A binder at this site has to cover exposed aromatic and aliphatic side chains while also accommodating the charged groups, amides and backbone atoms scattered among them. The surface is built from helices, strands and loops, and belongs to an Activator of Hsp90 ATPase homologue 1/2-like C-terminal domain-containing protein from Alphaproteobacteria.

Target sequence: MMADRTMIMERVIKAPRAVVWGAWVNPVSLPQWWGPDGFSCRTSRIDLRTGGEWLFDMIGPDGKVYPNHHLYVLIQPQSRIEYTLLWGENGPKHADAAVDLTEEGGHTKVTMRMVFITPEECAQAKGFGAEALGVQTLGKLAKAIGAD

The starting design was an 81-residue minibinder that faced the target with helices 1 and 3.

Starting sequence: MDFMELMYEKQAVMKGSPEEAQAAVDRILAAIDSIEKENKPEGRYEAVRSVLKEILKVRPEIPQVKAALERVDKKLEAMMN

All structures and effects on binding were computed, and none was tested experimentally.

## Trial 1: Two charges and a hydroxyl

The binder edits were Glu5 to Lys, Tyr8 to Phe and Glu54 to Lys. Glu5 had formed a salt bridge with target Lys64, while Glu54 hydrogen-bonded to target Gln124 near the like-charged Glu121. Tyr8 had rested against target Tyr66, Pro67 and Trp87, hydrogen-bonding to Asn68 and the Pro67 backbone.

The calculation strongly disfavored the variant and gave it no reliable placement. Losing the salt bridge and the hydroxyl could both have mattered.

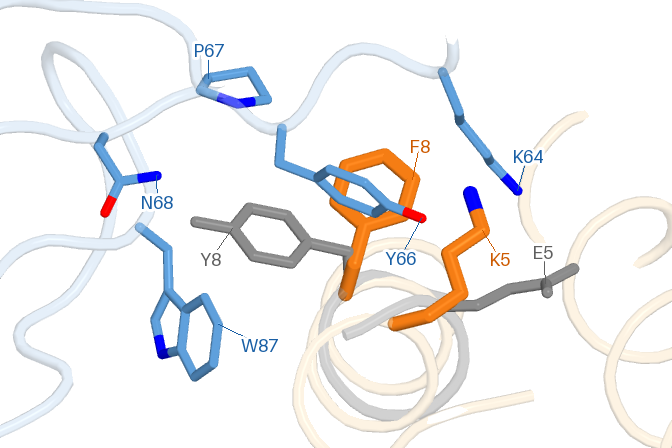
Tyr8 to Phe and Glu5 to Lys are overlaid on the earlier pose, with old side chains gray, new ones orange, and target Lys64, Tyr66, Pro67, Asn68 and Trp87 blue. Here and below, any dashes link polar atoms that lie close in one sampled model; the text goes by what most predictions agree on, which may be fewer bonds.

## Trial 2: A ring at position 4

Met4, which lay in binder helix 1 against target Phe39, Met58 and Tyr66, was changed to Phe.

The modelled interface improved, and the edit was kept. The ring retained those partners and also reached target Pro36 and Leu133, probably filling this hydrophobic patch more completely.

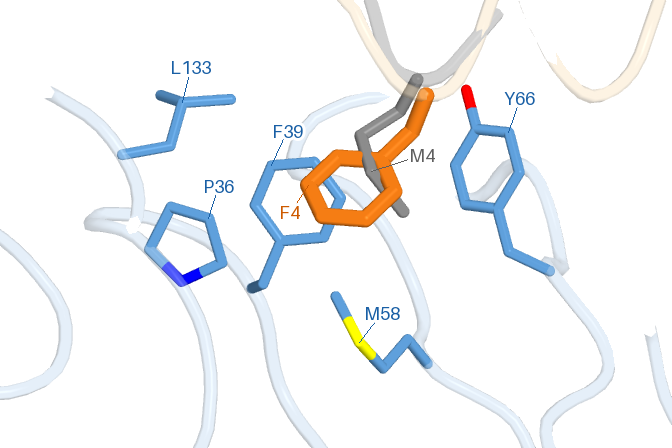
Met4 to Phe is shown among target Pro36, Phe39, Met58, Tyr66 and Leu133.

## Trial 3: A branched chain at position 10

Binder Lys10 was changed to Ile. It had made a salt bridge with target Glu121 and a hydrogen bond with Gln124.

This edit was predicted to diminish binding sharply, and no dependable complex emerged. Isoleucine can make neither interaction, which suggests that this spot needs a long, polar side chain.

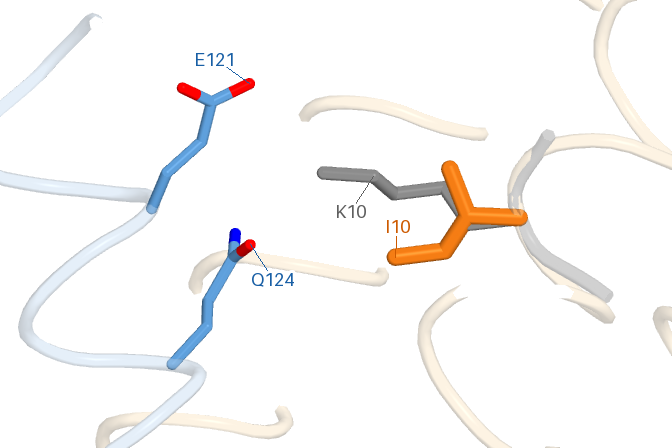
Lys10 to Ile is shown beside target Glu121 and Gln124.

## Trial 4: A ring at position 7

Binder Met7, which had leaned on target Trp87, was changed to Tyr.

The variant came out far behind in the prediction, with its position on the target unresolved. Flexible methionine may fit a space that cannot take a rigid phenol.

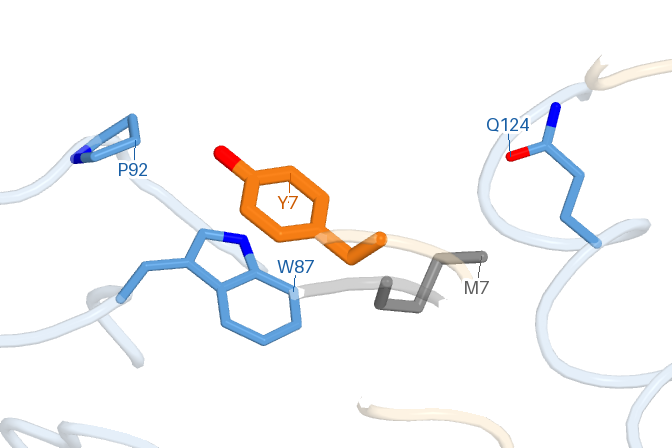
Met7 to Tyr appears with target Trp87, Pro92 and Gln124.

## Trial 5: Positions 4 and 8

The binder edits were Phe4 to Tyr and Tyr8 to Ile. Phe4 had occupied the patch around target Phe39 and Met58, and Tyr8 had supplied packing and hydrogen bonds around Pro67.

The pair was heavily disfavored by the calculation and could not be placed with confidence. Burying a hydroxyl at position 4, or removing the ring and hydrogen bonds at position 8, might explain this.

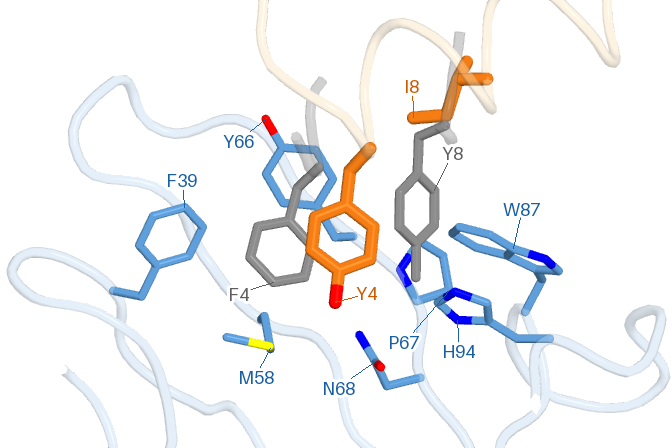
Phe4 to Tyr and Tyr8 to Ile appear near target Phe39, Met58, Tyr66, Pro67 and Asn68.

## Trial 6: Along helix 1

Binder Phe3 was changed to Tyr, Leu6 to Phe and Tyr8 to Gln. Phe3 had contacted target Ala125, Phe128, Ala130 and Leu133. Leu6 had touched target Phe128, and Tyr8 the region around Pro67.

The modelled interface improved greatly, and all three edits were carried forward. Tyr3 hydrogen-bonded to target His94, and its backbone bonded to that of Phe128. Phe6 covered target Gln124 as well as Phe128, while Gln8 lay against Tyr66 and hydrogen-bonded to the Val65 backbone. Binder Phe4 also reached target Trp87. Together these gains apparently outweighed losses that included the Lys10 salt bridge, though no single edit could be credited.

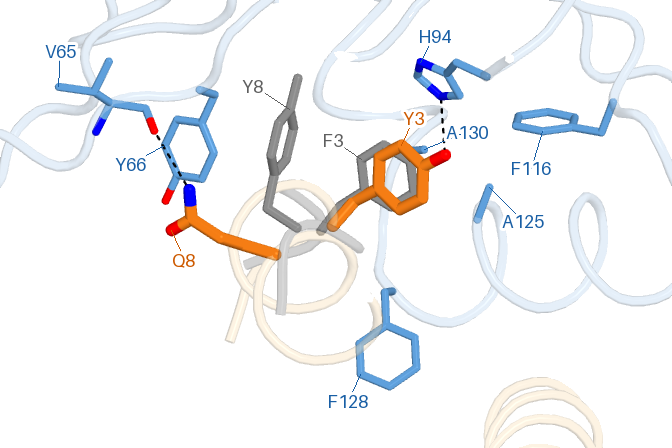
Phe3 to Tyr and Tyr8 to Gln are shown with target Val65, Tyr66, His94 and Phe128.

## Trial 7: Methionine and two threonines

The binder edits were Phe4 to Met, Arg44 to Thr and Ala47 to Thr. Phe4 had spanned the hydrophobic patch. In helix 3, Arg44 had hydrogen-bonded to the target's Gly127 backbone, and Ala47 had grazed Ala123, Gln124 and Gly127.

The prediction put this variant far behind the best design so far. Met4 fell short of target Pro36, Trp87 and Leu133, and Thr44 held no stable contact. Closer packing by Thr47 apparently could not compensate, consistent with the earlier preference for Phe4.

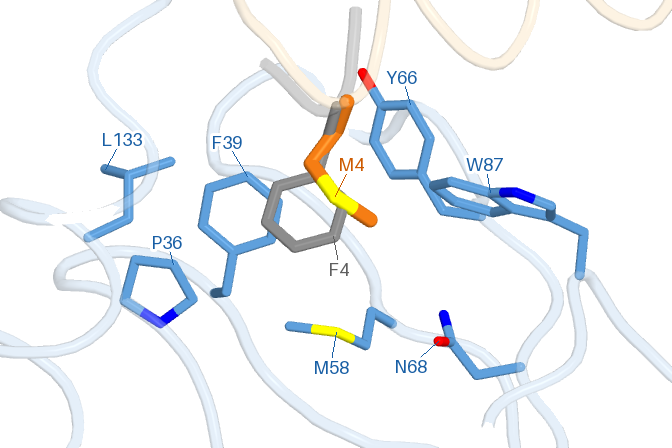
Phe4 to Met is shown among target Pro36, Phe39, Met58, Tyr66, Trp87 and Leu133.

## Trial 8: Exchanging large side chains

Binder Tyr3 was changed to Arg, Phe4 to Trp and Arg44 to Tyr. Their target partners had included His94, the hydrophobic patch and Gly127, respectively.

The modelled interface deteriorated. Trp4 kept the same partners, and Arg3 still hydrogen-bonded to target His94 but lost the packing there and the backbone bond to Phe128. Tyr44 touched target Phe128 without bonding to Gly127. The lost backbone bonds were a plausible cause.

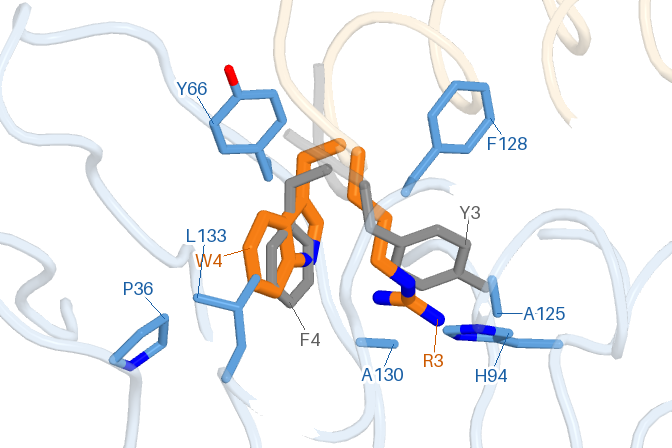
Phe4 to Trp and Tyr3 to Arg appear with target Pro36, Tyr66, His94 and Phe128.

## Trial 9: Positions 2 and 8

The binder edits were Asp2 to Ser and Gln8 to Ile. Asp2 had only brushed target Phe39, Phe128 and Leu133, whereas Gln8 had contacted Tyr66 and bonded to the Val65 backbone.

The calculation disfavored the pair. Ser2 remained peripheral, and Ile8 still met target Tyr66 but could not form the hydrogen bond, perhaps the more important loss.

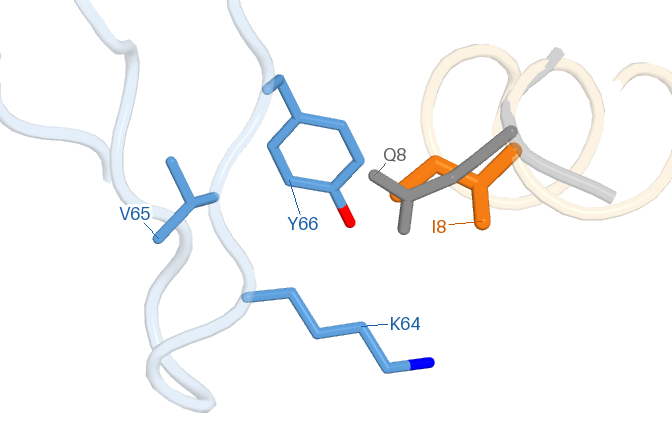
Gln8 to Ile is shown beside target Lys64, Val65 and Tyr66.

## Trial 10: Two lysines

Binder Glu5 and Ser50 were each changed to Lys. Glu5 had paired with target Lys64 close to the like-charged Asp62, and Ser50 had hydrogen-bonded to target Gln124.

The edits were predicted to diminish binding greatly. Lys5 formed a salt bridge with target Asp62, while Lys50 hardly reached Gln124. The new ion pair seemed a poor substitute for the interactions given up.

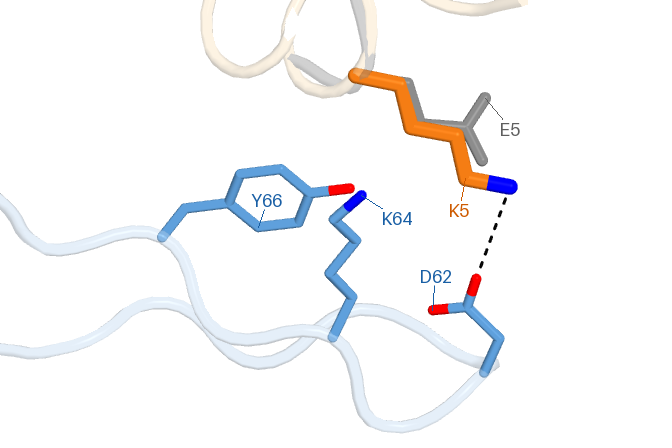
Glu5 to Lys appears with target Asp62, Lys64 and Tyr66.

## Trial 11: Positions 11 and 43

The binder edits were Gln11 to Leu and Gly43 to Ala. Gln11 had skimmed target Trp87 and Pro92, and Gly43 had made no lasting contact.

This variant came out ahead in the prediction and became the best design so far. Leu11 settled against both target rings, and Ala43 brushed Gly127. The salt bridge from binder Lys10 to target Glu121 also returned. Leucine probably suited these nonpolar surfaces, although alanine may have helped by stabilizing helix 3.

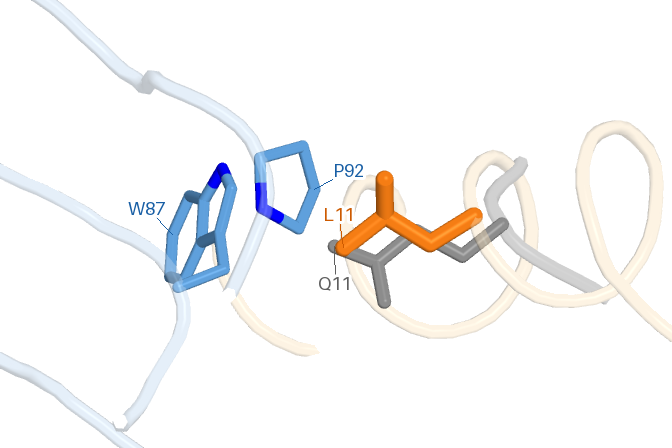
Gln11 to Leu is shown with target Trp87 and Pro92.

## Trial 12: Two valines and an asparagine

Binder Tyr3 was changed to Val, Glu5 to Val and Ala43 to Asn. On the target, Tyr3 had bonded to His94 and Phe128, Glu5 had paired with Lys64, and Ala43 had grazed Gly127.

The combination was disfavored by the calculation. Val3 retained only packing against target Phe128, Val5 lost the salt bridge, and Asn43 stayed marginal. The valines probably lacked the necessary reach and polarity.

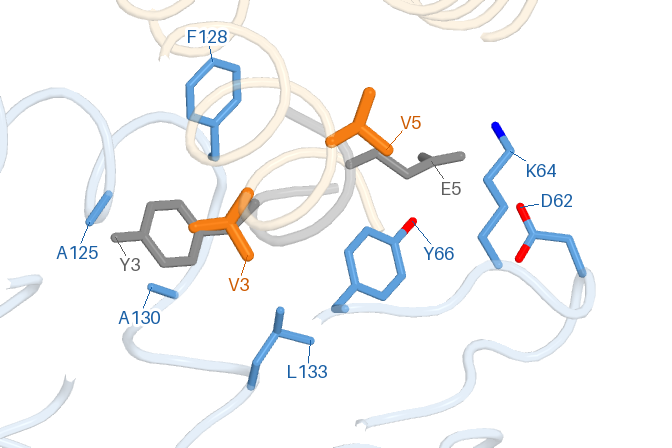
Tyr3 to Val and Glu5 to Val appear near target Asp62, Lys64, Tyr66 and Phe128.

## Trial 13: Edits in three helices

The binder edits were Lys15 to Gln, Leu29 to Ile and Glu70 to Asp. Lys15 had rested on target Pro92, while the others, in helices 2 and 4, had no persistent target contact.

The set was predicted to boost binding and was kept. Gln15 touched Pro92 only lightly, and Ile29 and Asp70 stayed off the interface. The contacts did not explain the gain.

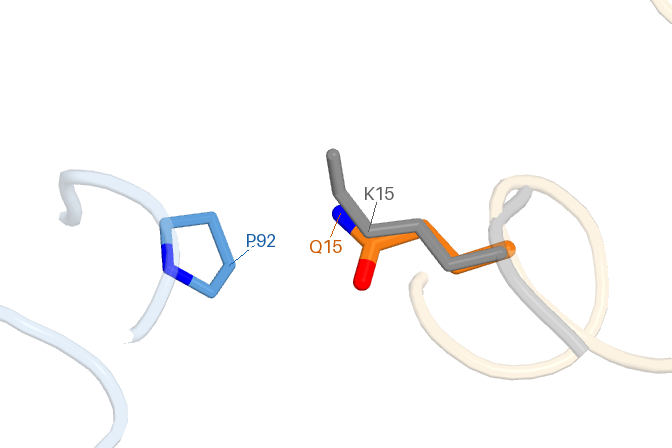
Lys15 to Gln is shown beside target Pro92.

## Trial 14: Aliphatic replacements

Binder Phe4 was changed to Val, Arg44 to Ala and Val51 to Ile. Phe4 had filled the hydrophobic patch, Arg44 had engaged target Gly127 and Phe128, and Val51 had grazed Gln124.

The modelled interface deteriorated severely. Val4 reached only target Tyr66, and Ala44 lost the Gly127 hydrogen bond. Ile51 gained packing against target Gln124 and Phe128, apparently too little to offset the two shortened side chains.

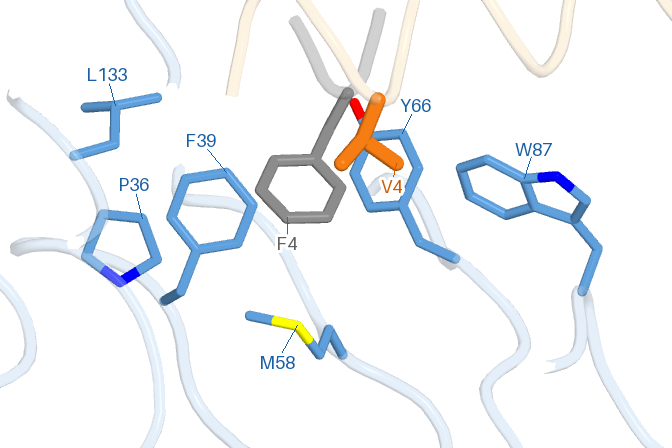
Phe4 to Val is shown among target Pro36, Phe39, Met58, Tyr66, Trp87 and Leu133.

## Trial 15: Positions 2 and 44

The binder edits were Asp2 to His and Arg44 to Met. Asp2 had lightly touched target Phe39 and Phe128, while Arg44 had bonded to the Gly127 backbone and lain against Phe128.

The prediction was essentially unchanged, and neither edit was kept. His2 contacted target Phe39 and hydrogen-bonded to Tyr66. Met44 preserved the Phe128 packing without the Gly127 bond, and binder Tyr3 lost its backbone bond. Gains and losses may have cancelled.

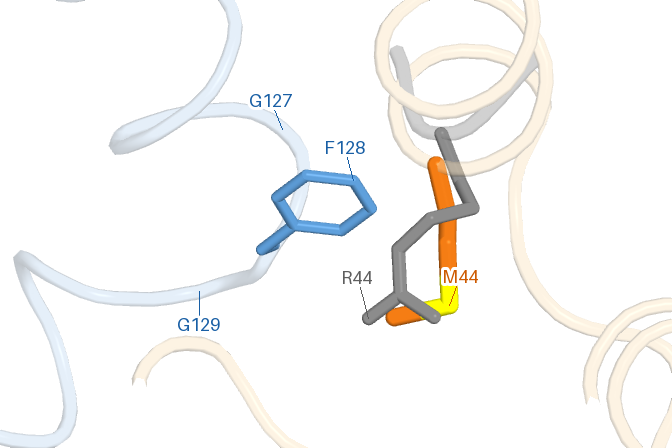
Arg44 to Met appears with target Gly127, Phe128 and Gly129.

## Trial 16: Positions 3, 5 and 11

Binder Tyr3 was changed to Gln, Glu5 to Asp and Leu11 to Met. On the target, Tyr3 had engaged His94 and Phe128, Glu5 had paired with Lys64, and Leu11 had covered Trp87 and Pro92.

The variant fell far behind in the prediction, with no trustworthy bound arrangement. Removing the ring or shortening the acid may have been responsible, but the edits could not be separated.

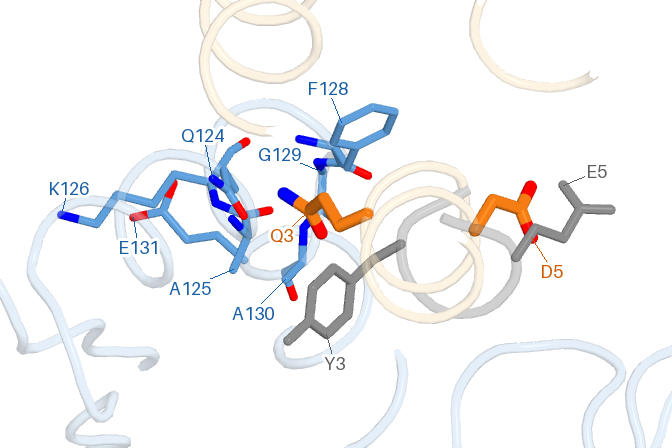
Tyr3 to Gln and Glu5 to Asp are overlaid on the earlier pose, with target Gln124, Ala125, Phe128 and Ala130.

## The resulting design

The overall best design came from trial 13 and was strongly favored over the start, with a confidently predicted interface. It carried Phe3 to Tyr, Met4 to Phe, Leu6 to Phe, Tyr8 to Gln, Gln11 to Leu, Lys15 to Gln, Leu29 to Ile, Gly43 to Ala and Glu70 to Asp.

Final sequence: MDYFEFMQEKLAVMQGSPEEAQAAVDRIIAAIDSIEKENKPEARYEAVRSVLKEILKVRPEIPQVKAALDRVDKKLEAMMN

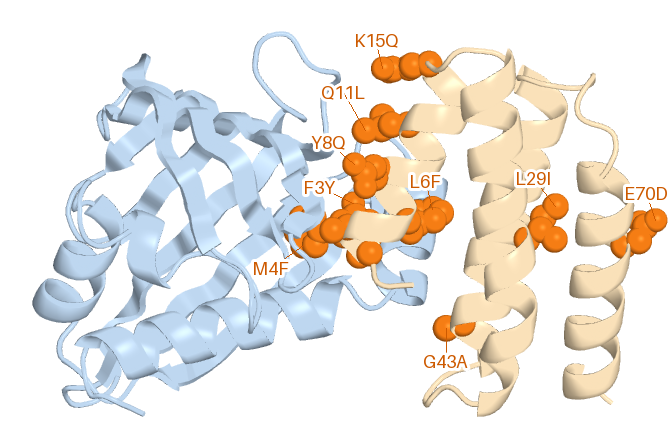
The final complex shows the target in pale blue and the binder in pale orange, with side chains that differ from the start as orange spheres.

## What this target wants from a binder

The predictions favor an interface carried mainly by binder helix 1. Single edits support Phe4 in the hydrophobic patch around target Phe39, Met58 and Tyr66, flexible Met7 against Trp87, and Lys10 beside Glu121 and Gln124.

Combined edits suggest aromatic binder residues at positions 3 and 6 around target Phe128, with the Tyr3 hydroxyl reaching His94. They also point to Glu5 opposite target Lys64, polar Gln8 beside Tyr66, and nonpolar Leu11 over Trp87 and Pro92. From binder helix 3, Ser50 bonds to target Gln124, and a long side chain at position 44 covers Phe128, although arginine's bond to Gly127 may be dispensable.

The predictions argue against Ile at binder position 10 and Tyr at 7. Less directly, they discourage small side chains at 3, 4 and 44, Ile at 8 and a positive charge at 5.